The target is an ImmA/IrrE family metallo-endopeptidase from *Mogibacterium*; the sequence shown may be a single domain of it. The binder is a nanobody, a single antibody domain that reaches its target mainly through three loops, CDR1, CDR2 and CDR3.

Target sequence: MTRYEKLLAEYEDRVSVYERPSLIDGFIIDDCILINTHLTESEKLCILAEELGHYETSVGDLTFLDSIPKLKQEYRARKWGIEKICPYSTIQTAISNGCSNVYELSEELDLSVNFLNEALRYYNFI

Starting binder sequence: EVQLVESGGGVVQPGGSLRLSCVASRIDFEMSMAAWYRQTPGNQRDWLATILRNGNAFYADSVKGRFTVSRDNAKNTVYLQMNSLRPEDTALYYCRDFNGNYWGQGTLVTVSS

Here is the predicted structure of the unmutated complex.
Amino acid sequence: MTRYEKLLAEYEDRVSVYERPSLIDGFIIDDCILINTHLTESEKLCILAEELGHYETSVGDLTFLDSIPKLKQEYRARKWGIEKICPYSTIQTAISNGCSNVYELSEELDLSVNFLNEALRYYNFI
Amino acid sequence: EVQLVESGGGVVQPGGSLRLSCVASRIDFEMSMAAWYRQTPGNQRDWLATILRNGNAFYADSVKGRFTVSRDNAKNTVYLQMNSLRPEDTALYYCRDFNGNYWGQGTLVTVSS
């Protein structure tokens, strides 16, 4: 199973995920996630993690969520997605194995370059 | 693409110390995540240490406790402090930045009595 398929399976009883042609990479409404079917597997994984971040950071705290700006809500979701599929220790291990640029990390971790740059900045690696 | 320039190599006795420097060849290049490697003839380059933009560092087991990587962001320079040097540390030492794709000439460290 790919990393994307494993993450889908983990959430199969909590969210419904649909793959369709789309002008945007993905979105979530309530517990339904749509992912653009034209994305690569690593891109789908990264988008799914981001959308699950919205799911996880909005569940059980709707009053608090309504009280914070949209940009902060996006940050909370993005933080969750990064930590879910690209933990700090995973990047540390890849660096210790000799990865020294984003393309080597992308290949080692099977994550998109855009997602990895965001994760590296989040963790202050770059 | 930016080339890094290594310096500070030389001949030192076993147990001695040496500090290597790594600077960018272009003044407009800001270093981010940087790593040190070494190579002996006929072998692949061995990763030694990596330093993040924030100053946190990672080390190969073979040099942990003896080597320290550091940086001075005001000078856009990365350093490798090598202590307790051994003959097996004799090698050509290279640095590489996260955004750089070229190996420079390296700087030679020779540890012998």
């Amino acid at each position: 199973m790919t990393r994307y398929e494993k993450l889908l399976a983990e959430y199969e009883d909590r969210v419904s995920v649909y793959e369709r042609p789309s002008l945007i990479d993905g979105f979530i409404i309530d517990d339904c996630i749509l992912i653009n079917t034209h994305l690569t597997e690593s891109e789908k994984l990264c988008i799914l993690a981001e959308e699950l971040g919205h799911y996880e950071t909005s569940v059980g705290d709707l009053t608090f969520l309504d009280s914070i700006p949209k940009l902060k809500q996006e940050y909370r979701a993005r933080k969750w997605g990064i930590e879910k599929i690209c933990p700090y220790s995973t990047i540390q291990t890849a660096i210790s194995n000799g990865c020294s640029n984003v393309y080597e990390l992308s290949e080692e971790l099977d994550l998109s370059v855009n997602f990895l740059n965001e994760a590296l900045r989040y963790y202050n690696f770059i | 693409e930016v080339q890094l320039v290594e310096s500070g190599g030389g001949v030192v006795q076993p147990g001695g110390s040496l500090r290597l420097s790594c600077v960018a060849s272009r003044i407009d290049f800001e270093m981010s995540m940087a790593a040190w490697y070494r190579q002996t003839p006929g072998n692949q380059r061995d990763w030694l240490a990596t330093i993040l933009r924030n100053g946190n560092a990672f080390y190969a087991d073979s040099v942990k406790g003896r080597f320290t990587v550091s940086r001075d962001n005001a000078k856009n320079t990365v350093y490798l402090q090598m202590n307790s040097l051994r003959p097996e540390d004799t090698a050509l030492y290279y640095c590489r930045d996260f955004n750089g794709n070229y190996w420079g000439q390296g700087t030679l460290v020779t540890v012998s009595s």

Residues are numbered sequentially along each chain, so binder numbers may differ from standard antibody schemes. Every structure and every outcome below was computed by a prediction model; no assay measured binding.

The site combines helical and loop segments of the target. Ile95, Val102, Leu105 and Leu120 offer greasy surface, as do Phe125 and Ile126 near the chain's end. Among them lie polar groups on Gln92, Ser100, Asn101 and Asn117, and the negative charge of Glu104. In the starting model, the binder's CDR2 lay along Gln92, Ile95 and the Phe125 end. In CDR3, Arg96 paired with Glu104 while Phe98 covered Val102 and Leu120.

## Round 1: N54Q and R96D

Variant N54Q, R96D behaved as a compromised binder in the prediction, and the baseline stayed as it was. Binder Asn54, in CDR2, had only grazed target Asn124. Arg96, in CDR3, had hydrogen-bonded to Ser100 and formed a salt bridge with Glu104. The variant gave no dependable placement, so its new contacts cannot be read. Aspartate would put a negative charge near Glu104, a likely source of repulsion.

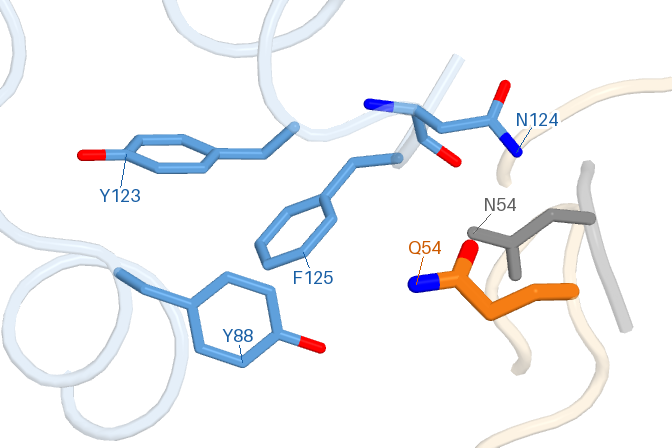
N54Q in close-up, with the old side chain in gray, the new one in orange and the target's Tyr88, Tyr123, Asn124 and Phe125 in blue. In every panel, a dashed line is a polar contact in that particular model; the text follows the consensus of the predictions, so the two can differ.

## Round 2: T50R and F58Y

With T50R and F58Y, the binder was expected to bind less tightly, so neither swap was kept. Both positions are in CDR2: Thr50 had rested against Ile95, and Phe58 against Gln92. No reliable arrangement emerged for the variant. Arginine is much larger than threonine and charged, which may suit the greasy neighborhood of Ile95 poorly.

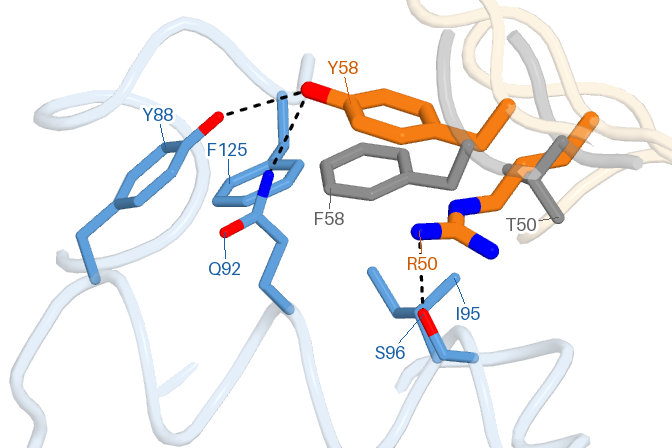
F58Y and T50R beside the target's Tyr88, Gln92, Ile95, Ser96 and Phe125.

## Round 3: F58V, R96H and N101V

The F58V, R96H, N101V variant was predicted to bind less strongly, and the baseline was retained. Phe58 had covered Gln92, Arg96 had held Ser100 and Glu104, and binder Asn101, in CDR3, had lightly touched the target's own Asn101. The modelled position of the variant was too uncertain to interpret. Valine is smaller than phenylalanine and has no ring, so it probably covered less surface, but the three swaps cannot be separated.

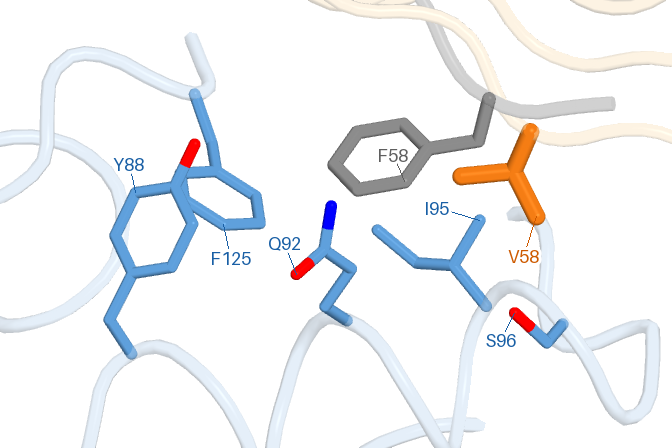
F58V beside the target's Tyr88, Gln92, Ile95, Ser96 and Phe125.

## Round 4: R53K and R96K

The binder bearing R53K and R96K was predicted to outperform the baseline, and both lysines were carried forward. In CDR2, Arg53 had made a backbone-to-backbone hydrogen bond with Phe125 and lain against Ile126; Lys53 made only light contact there. In CDR3, Lys96 gave up the salt bridge with Glu104 but hydrogen-bonded to the backbone of Ser100. Met33, in CDR1, gained Ile126 as Phe98 lost it. These contacts do not explain the gain, though both swaps preserved positive charge.

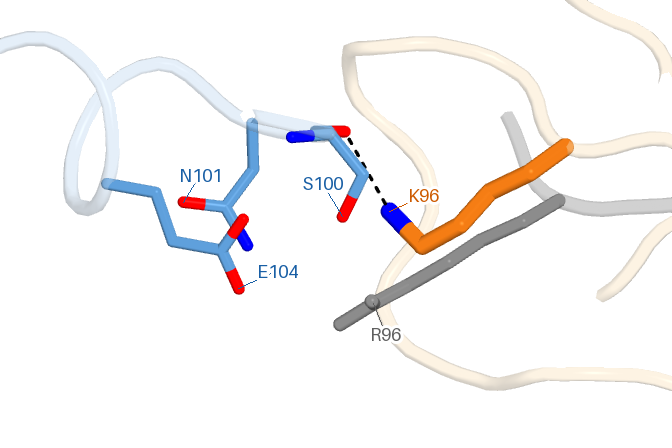
R96K beside the target's Ser100, Asn101 and Glu104.

## Round 5: S32K, K96R and N99V

Once S32K, K96R and N99V were combined, predicted binding decreased relative to the baseline, which was left unchanged. In CDR1, Lys32 settled against Ile126, where Ser32 had made slight contact. Arg96 restored the salt bridge with Glu104. Residue 99, in CDR3, had no steady target contact before or after. The binder shifted: Tyr37 gained a hydrogen bond to Ser100 and Trp47 reached Gly98, while Met33 lost Phe125 and Ile126. The contacts leave the decline unexplained.

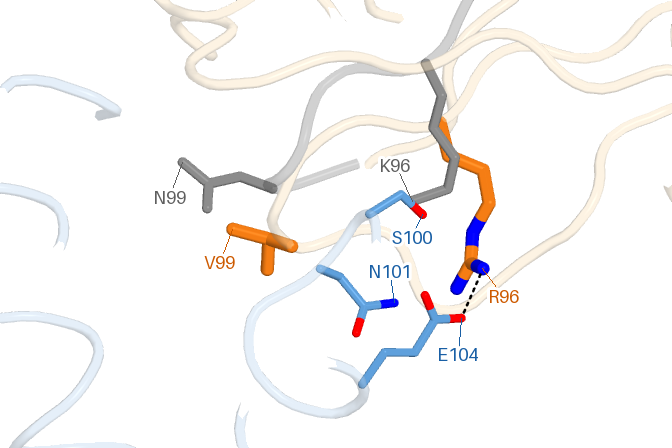
K96R and N99V beside the target's Ser100, Asn101 and Glu104.

## Round 6: L52I and F98H

Variant L52I, F98H behaved as a binder equivalent to the baseline in the prediction, and was not carried forward. Ile52, in CDR2, still covered Phe125. His98 gave up Phe98's broad packing across Val102, Leu105 and Leu120 for a backbone-to-backbone hydrogen bond with Val102 and contact with Ile126. As the binder shifted, Tyr37 bonded to Ser100, but Met33 lost Ile95 and Lys96 lost its bond to Ser100's backbone. Gains and losses may have roughly cancelled.

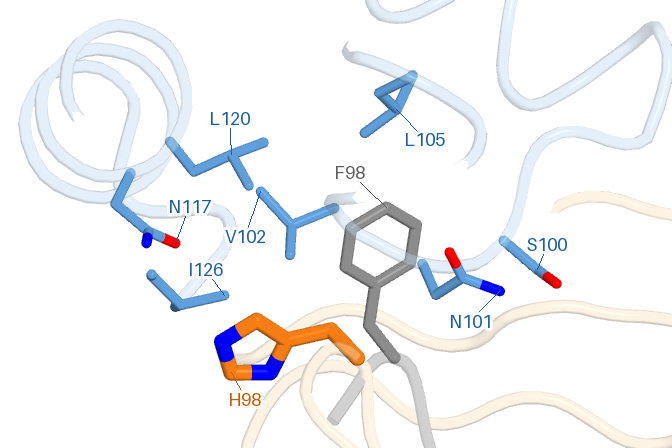
F98H beside the target's Ser100, Asn101, Val102, Leu105, Asn117, Leu120 and Ile126.

## Round 7: D97M and F98K

With D97M and F98K, the binder was expected to bind far less tightly, and the baseline stood. Both residues are in CDR3. Asp97 had only brushed Ser100, whereas Phe98 had packed on Val102, Leu105 and Leu120. The variant's placement could not be trusted. Lysine would bring charge to a largely greasy patch, a plausible cause of the large drop, though D97M may have contributed.

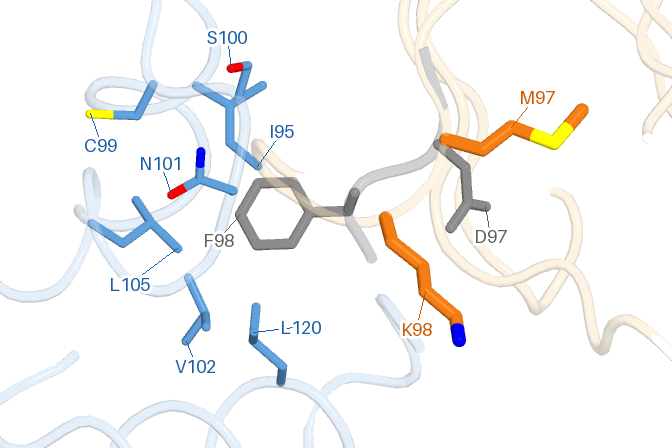
F98K and D97M, laid onto the earlier design's pose, beside the target's Ile95, Cys99, Ser100, Asn101, Val102, Leu105 and Leu120.

## Round 8: S32K, F58Y and K96R

The S32K, F58Y, K96R variant was predicted to bind more strongly, and all three swaps joined the baseline. Tyr58 kept Phe58's packing on Gln92 and Ile95, added Ser96 and hydrogen-bonded to Gln92. Lys32 lay against Ile126, and Arg96 again paired with Glu104. The binder shifted, with Tyr37 bonding to Ser100. S32K and K96R had also appeared in round 5's weaker trio, so adding F58Y, omitting N99V, or both may account for the difference. Tyrosine plausibly helped by combining a ring with a polar hydroxyl.

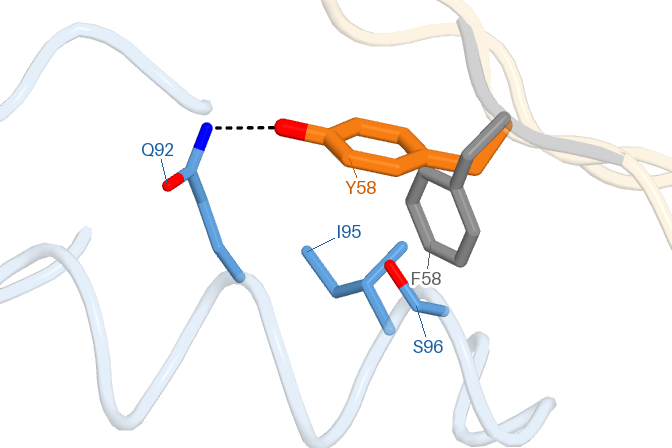
F58Y beside the target's Gln92, Ile95 and Ser96, with the old binder laid onto the new pose.

## Round 9: K53T and Y58F

The binder bearing K53T and Y58F was predicted to fall far below the baseline, so neither swap was adopted. Lys53 had made a backbone-to-backbone hydrogen bond with Phe125 and covered Ile126; Tyr58 had bonded to Gln92. The variant had no dependable modelled placement. Losing a hydroxyl at position 58 seems a small change for so large a fall, since earlier baselines had carried phenylalanine there. The contacts do not settle the cause.

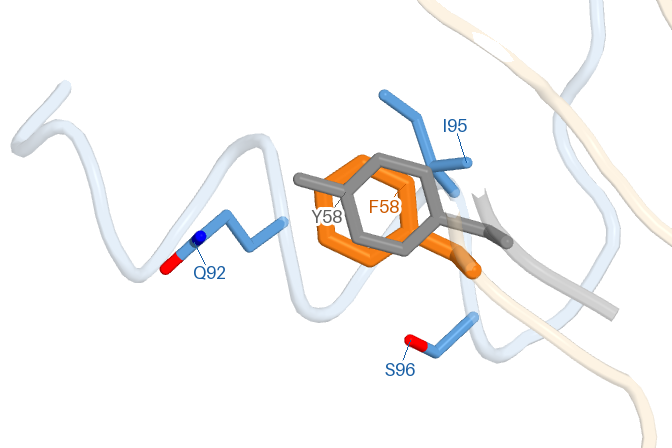
Y58F beside the target's Gln92, Ile95 and Ser96.

## Round 10: Y58W and F98E

Once Y58W and F98E were introduced, predicted binding decreased greatly relative to the baseline, which remained in place. Tyr58 had bonded to Gln92 and packed around it; Phe98 had covered Val102, Leu120 and Ile126. No firm interface could be modelled for the pair. Glutamate would place a negative charge against that greasy surface, a likely penalty, but the effect of tryptophan remains unseparated.

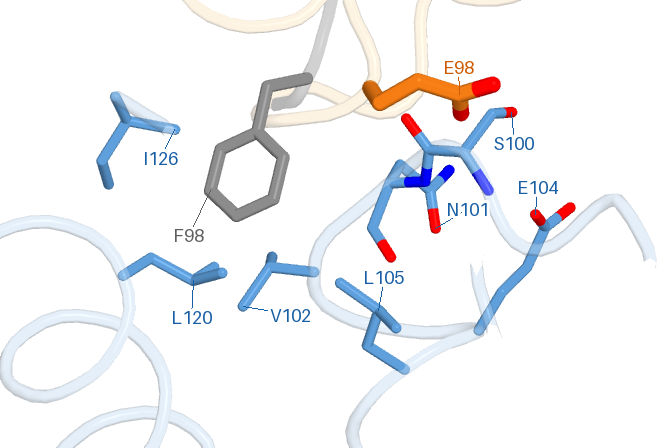
F98E, laid onto the earlier design's pose, beside the target's Ser100, Asn101, Val102, Glu104, Leu105, Leu120 and Ile126.

## Round 11: N54H and Y58L

Variant N54H, Y58L behaved as a severely compromised binder in the prediction, and the baseline was kept. Binder Asn54 had hydrogen-bonded to the backbone of target Asn124, and Tyr58 to Gln92. The variant's position was unresolved. Leucine has neither tyrosine's ring nor its hydroxyl, so it probably could not replace both kinds of contact; N54H may also have done harm.

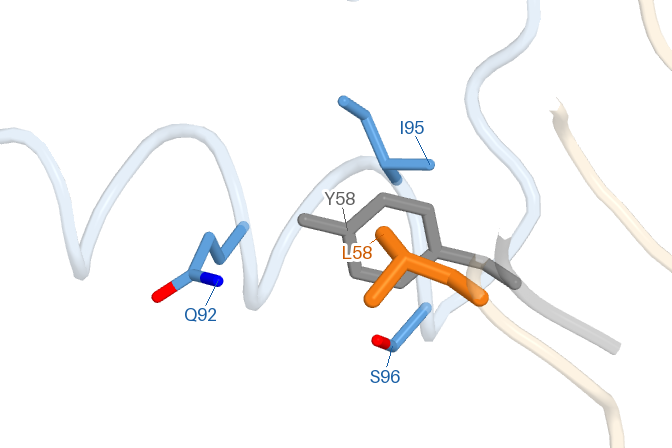
Y58L beside the target's Gln92, Ile95 and Ser96.

## Round 12: L52T, K53G and G100N

With L52T, K53G and G100N, the binder was expected to bind just as tightly, and the baseline was not replaced. Thr52 still touched Phe125. Gly53 lost the packing on Ile126 but kept the backbone bond with Phe125, which needs no side chain. Residue 100, in CDR3, continued to graze target Asn101. Phe98 exchanged Ile126 for Ser100 and Leu105, while Met33 lost Ser100.

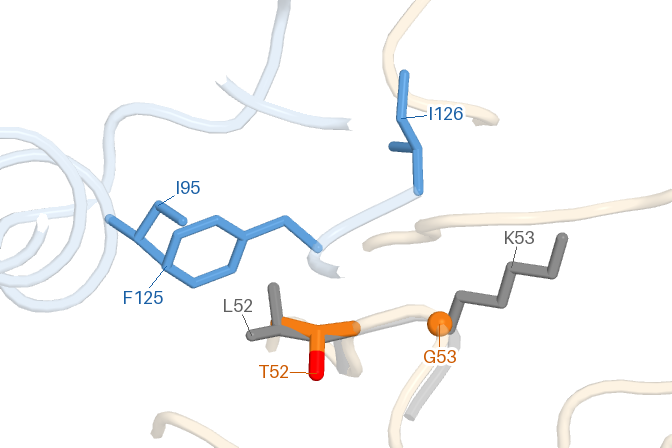
K53G and L52T beside the target's Ile95, Phe125 and Ile126.

## Round 13: L52V and F98Y

The L52V, F98Y variant was predicted to bind more strongly, and both swaps entered the baseline. Val52 still covered Phe125. Tyr98 kept Phe98's contacts, including the backbone bond with Val102, and added packing on Leu105 and a hydrogen bond to Asn117. In CDR2, Asn56 gained a hydrogen bond to Tyr88, and Asn54 a backbone-to-backbone one with target Asn124. Tyrosine's ring and hydroxyl suit this mixed surface, which probably helped, though L52V may share the credit.

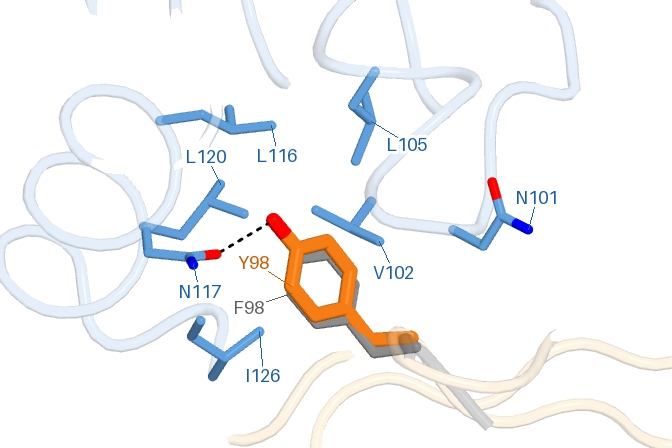
F98Y beside the target's Asn101, Val102, Leu105, Leu116, Asn117, Leu120 and Ile126.

## Round 14: A35K, Y98F and N101L

The binder bearing A35K, Y98F and N101L was predicted to fall far short of the baseline, which was unchanged. Ala35, in CDR1, had lightly touched Ser100. Tyr98 had bonded to Asn117, and binder Asn101 to Tyr103. No trustworthy placement was found. Lysine is far bulkier than alanine and charged, so crowding is one possible cause among three swaps.

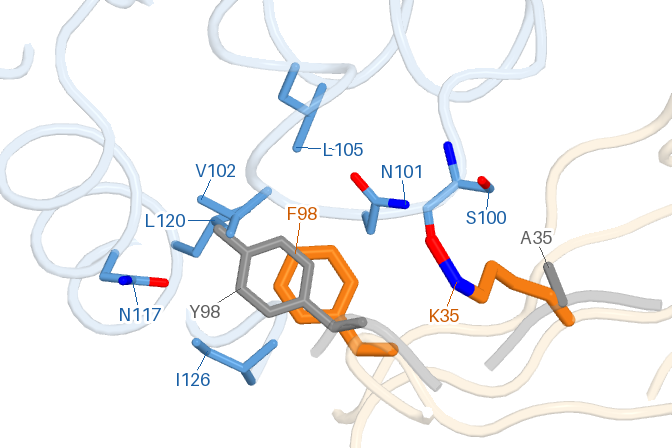
Y98F and A35K beside the target's Ser100, Asn101, Val102, Leu105, Asn117, Leu120 and Ile126.

## Round 15: N99D and N101S

Once N99D and N101S were made, predicted binding stayed level with the baseline, and the earlier residues were retained. Asp99 still only skimmed Val102, now with Tyr103. Ser101 lost binder Asn101's hydrogen bond and packing on Tyr103. Arg96 lost its bond to Ser100, and Gly100 its backbone bond to target Asn101. These contacts were perhaps worth little to the overall prediction.

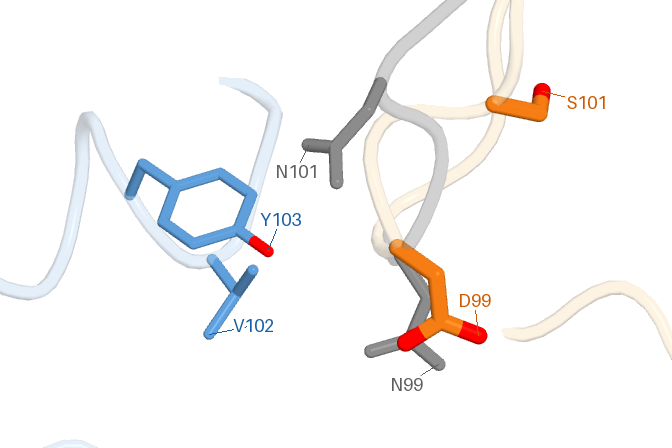
N101S and N99D beside the target's Val102 and Tyr103.

## Round 16: Y58F and Y98S

Variant Y58F, Y98S behaved as a compromised binder in the prediction, leaving the baseline in place. Phe58 still packed on Gln92 and Ile95 but lost the hydrogen bond to Gln92. Ser98 touched only target Asn101, giving up Val102, Leu105, Leu120, Ile126 and the bond to Asn117. Met33 also lost Ile95. Serine is probably too small to cover the greasy surface that tyrosine had filled.

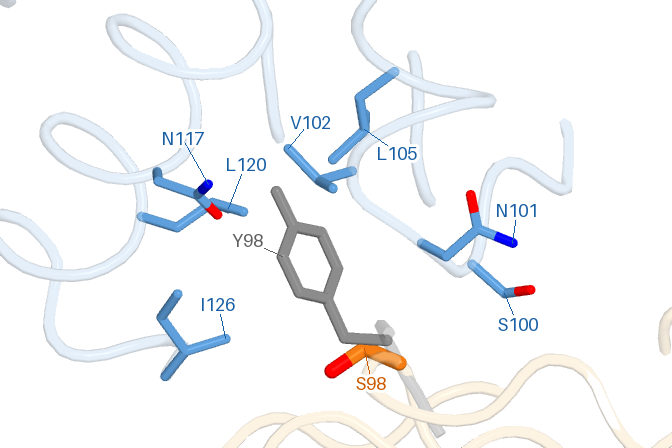
Y98S beside the target's Ser100, Asn101, Val102, Leu105, Asn117, Leu120 and Ile126.

## Round 17: M33V, R96T and Y98F

With M33V, R96T and Y98F, the binder was expected to bind far less tightly, and none was carried forward. Val33 left Ile95 and Ser100 for slight contact with Phe125 and Ile126. Thr96 made no steady contact, ending the salt bridge with Glu104. Phe98 kept much of its packing but lost the bonds to Asn117 and Val102. Removing the positive charge opposite Glu104 may have contributed, but the swaps were not tested apart.

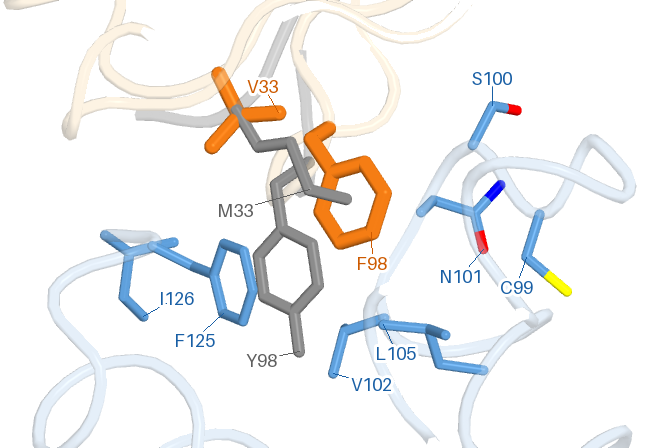
Y98F and M33V beside the target's Cys99, Ser100, Asn101, Val102, Leu105, Phe125 and Ile126.

## Round 18: A34V and N56D

The A34V, N56D variant was predicted to bind as strongly as the baseline, and was not adopted. Residue 34, in CDR1, had no steady target contact before or after. Asp56 kept Asn56's hydrogen bond to Tyr88. Both side chains are small and polar, which may be why the exchange made little difference.

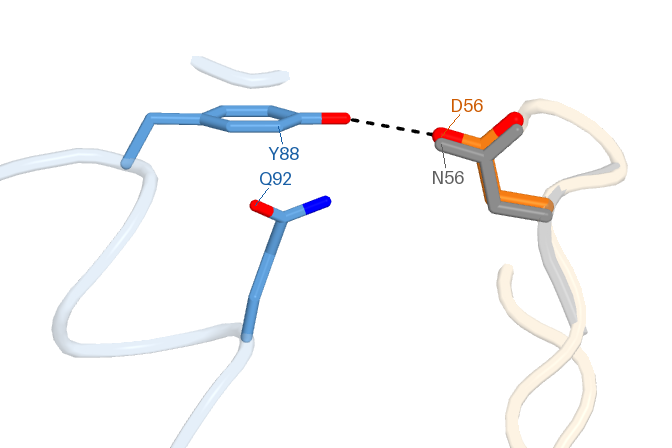
N56D beside the target's Tyr88 and Gln92.

## The overall best

The overall best was the design from round 13, predicted to bind far better than the starting binder. It differs from the start by S32K, L52V, R53K, F58Y and F98Y; position 96 passed through lysine and returned to arginine.

Final binder sequence: EVQLVESGGGVVQPGGSLRLSCVASRIDFEMKMAAWYRQTPGNQRDWLATIVKNGNAYYADSVKGRFTVSRDNAKNTVYLQMNSLRPEDTALYYCRDYNGNYWGQGTLVTVSS

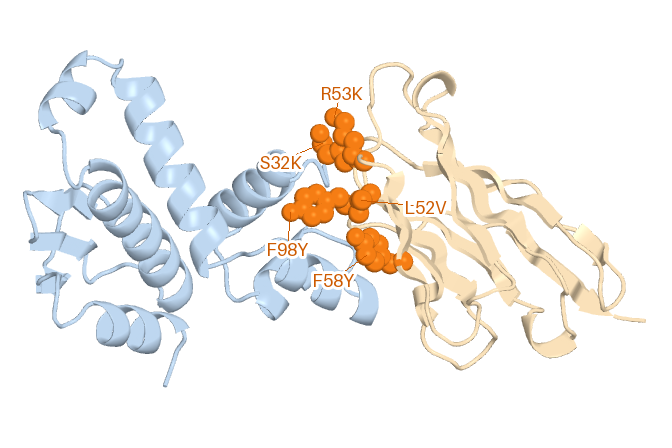
The whole final complex, with the target in pale blue, the binder in pale orange and the side chains that differ from the start as orange spheres.

## What this target wants from a binder

The predictions favor an aromatic side chain at binder position 98, over Val102, Leu105 and Leu120. Tyrosine also reaches Asn117. Histidine held level in one pairing, while lysine, glutamate and serine all appeared in losing combinations, so charged or very small residues look risky.

At position 96, they favor a positive charge near Ser100 and Glu104. Arginine and lysine both appeared in improved designs; aspartate, histidine and threonine appeared only in weaker ones, always with other swaps.

At position 58, tyrosine offers packing on Gln92 and Ile95 plus a hydrogen bond. Phenylalanine can keep the packing, but valine, leucine and tryptophan all came in losing combinations.

Position 52 needs modest side chains that cover Phe125: leucine, isoleucine, threonine and valine all did so. At position 53, the backbone bond with Phe125 may matter more than the side chain, since glycine was tolerated in one combination. A small polar residue at 56 can reach Tyr88.

Bulky, charged replacements at positions 50 and 35 are best approached with caution, although neither was tested alone. Contacts by binder Asn101 appear dispensable when serine replaces it. Overall, the predictions favor a ring with a hydroxyl over the mixed surfaces, positive charge near Glu104, and compact side chains facing Phe125.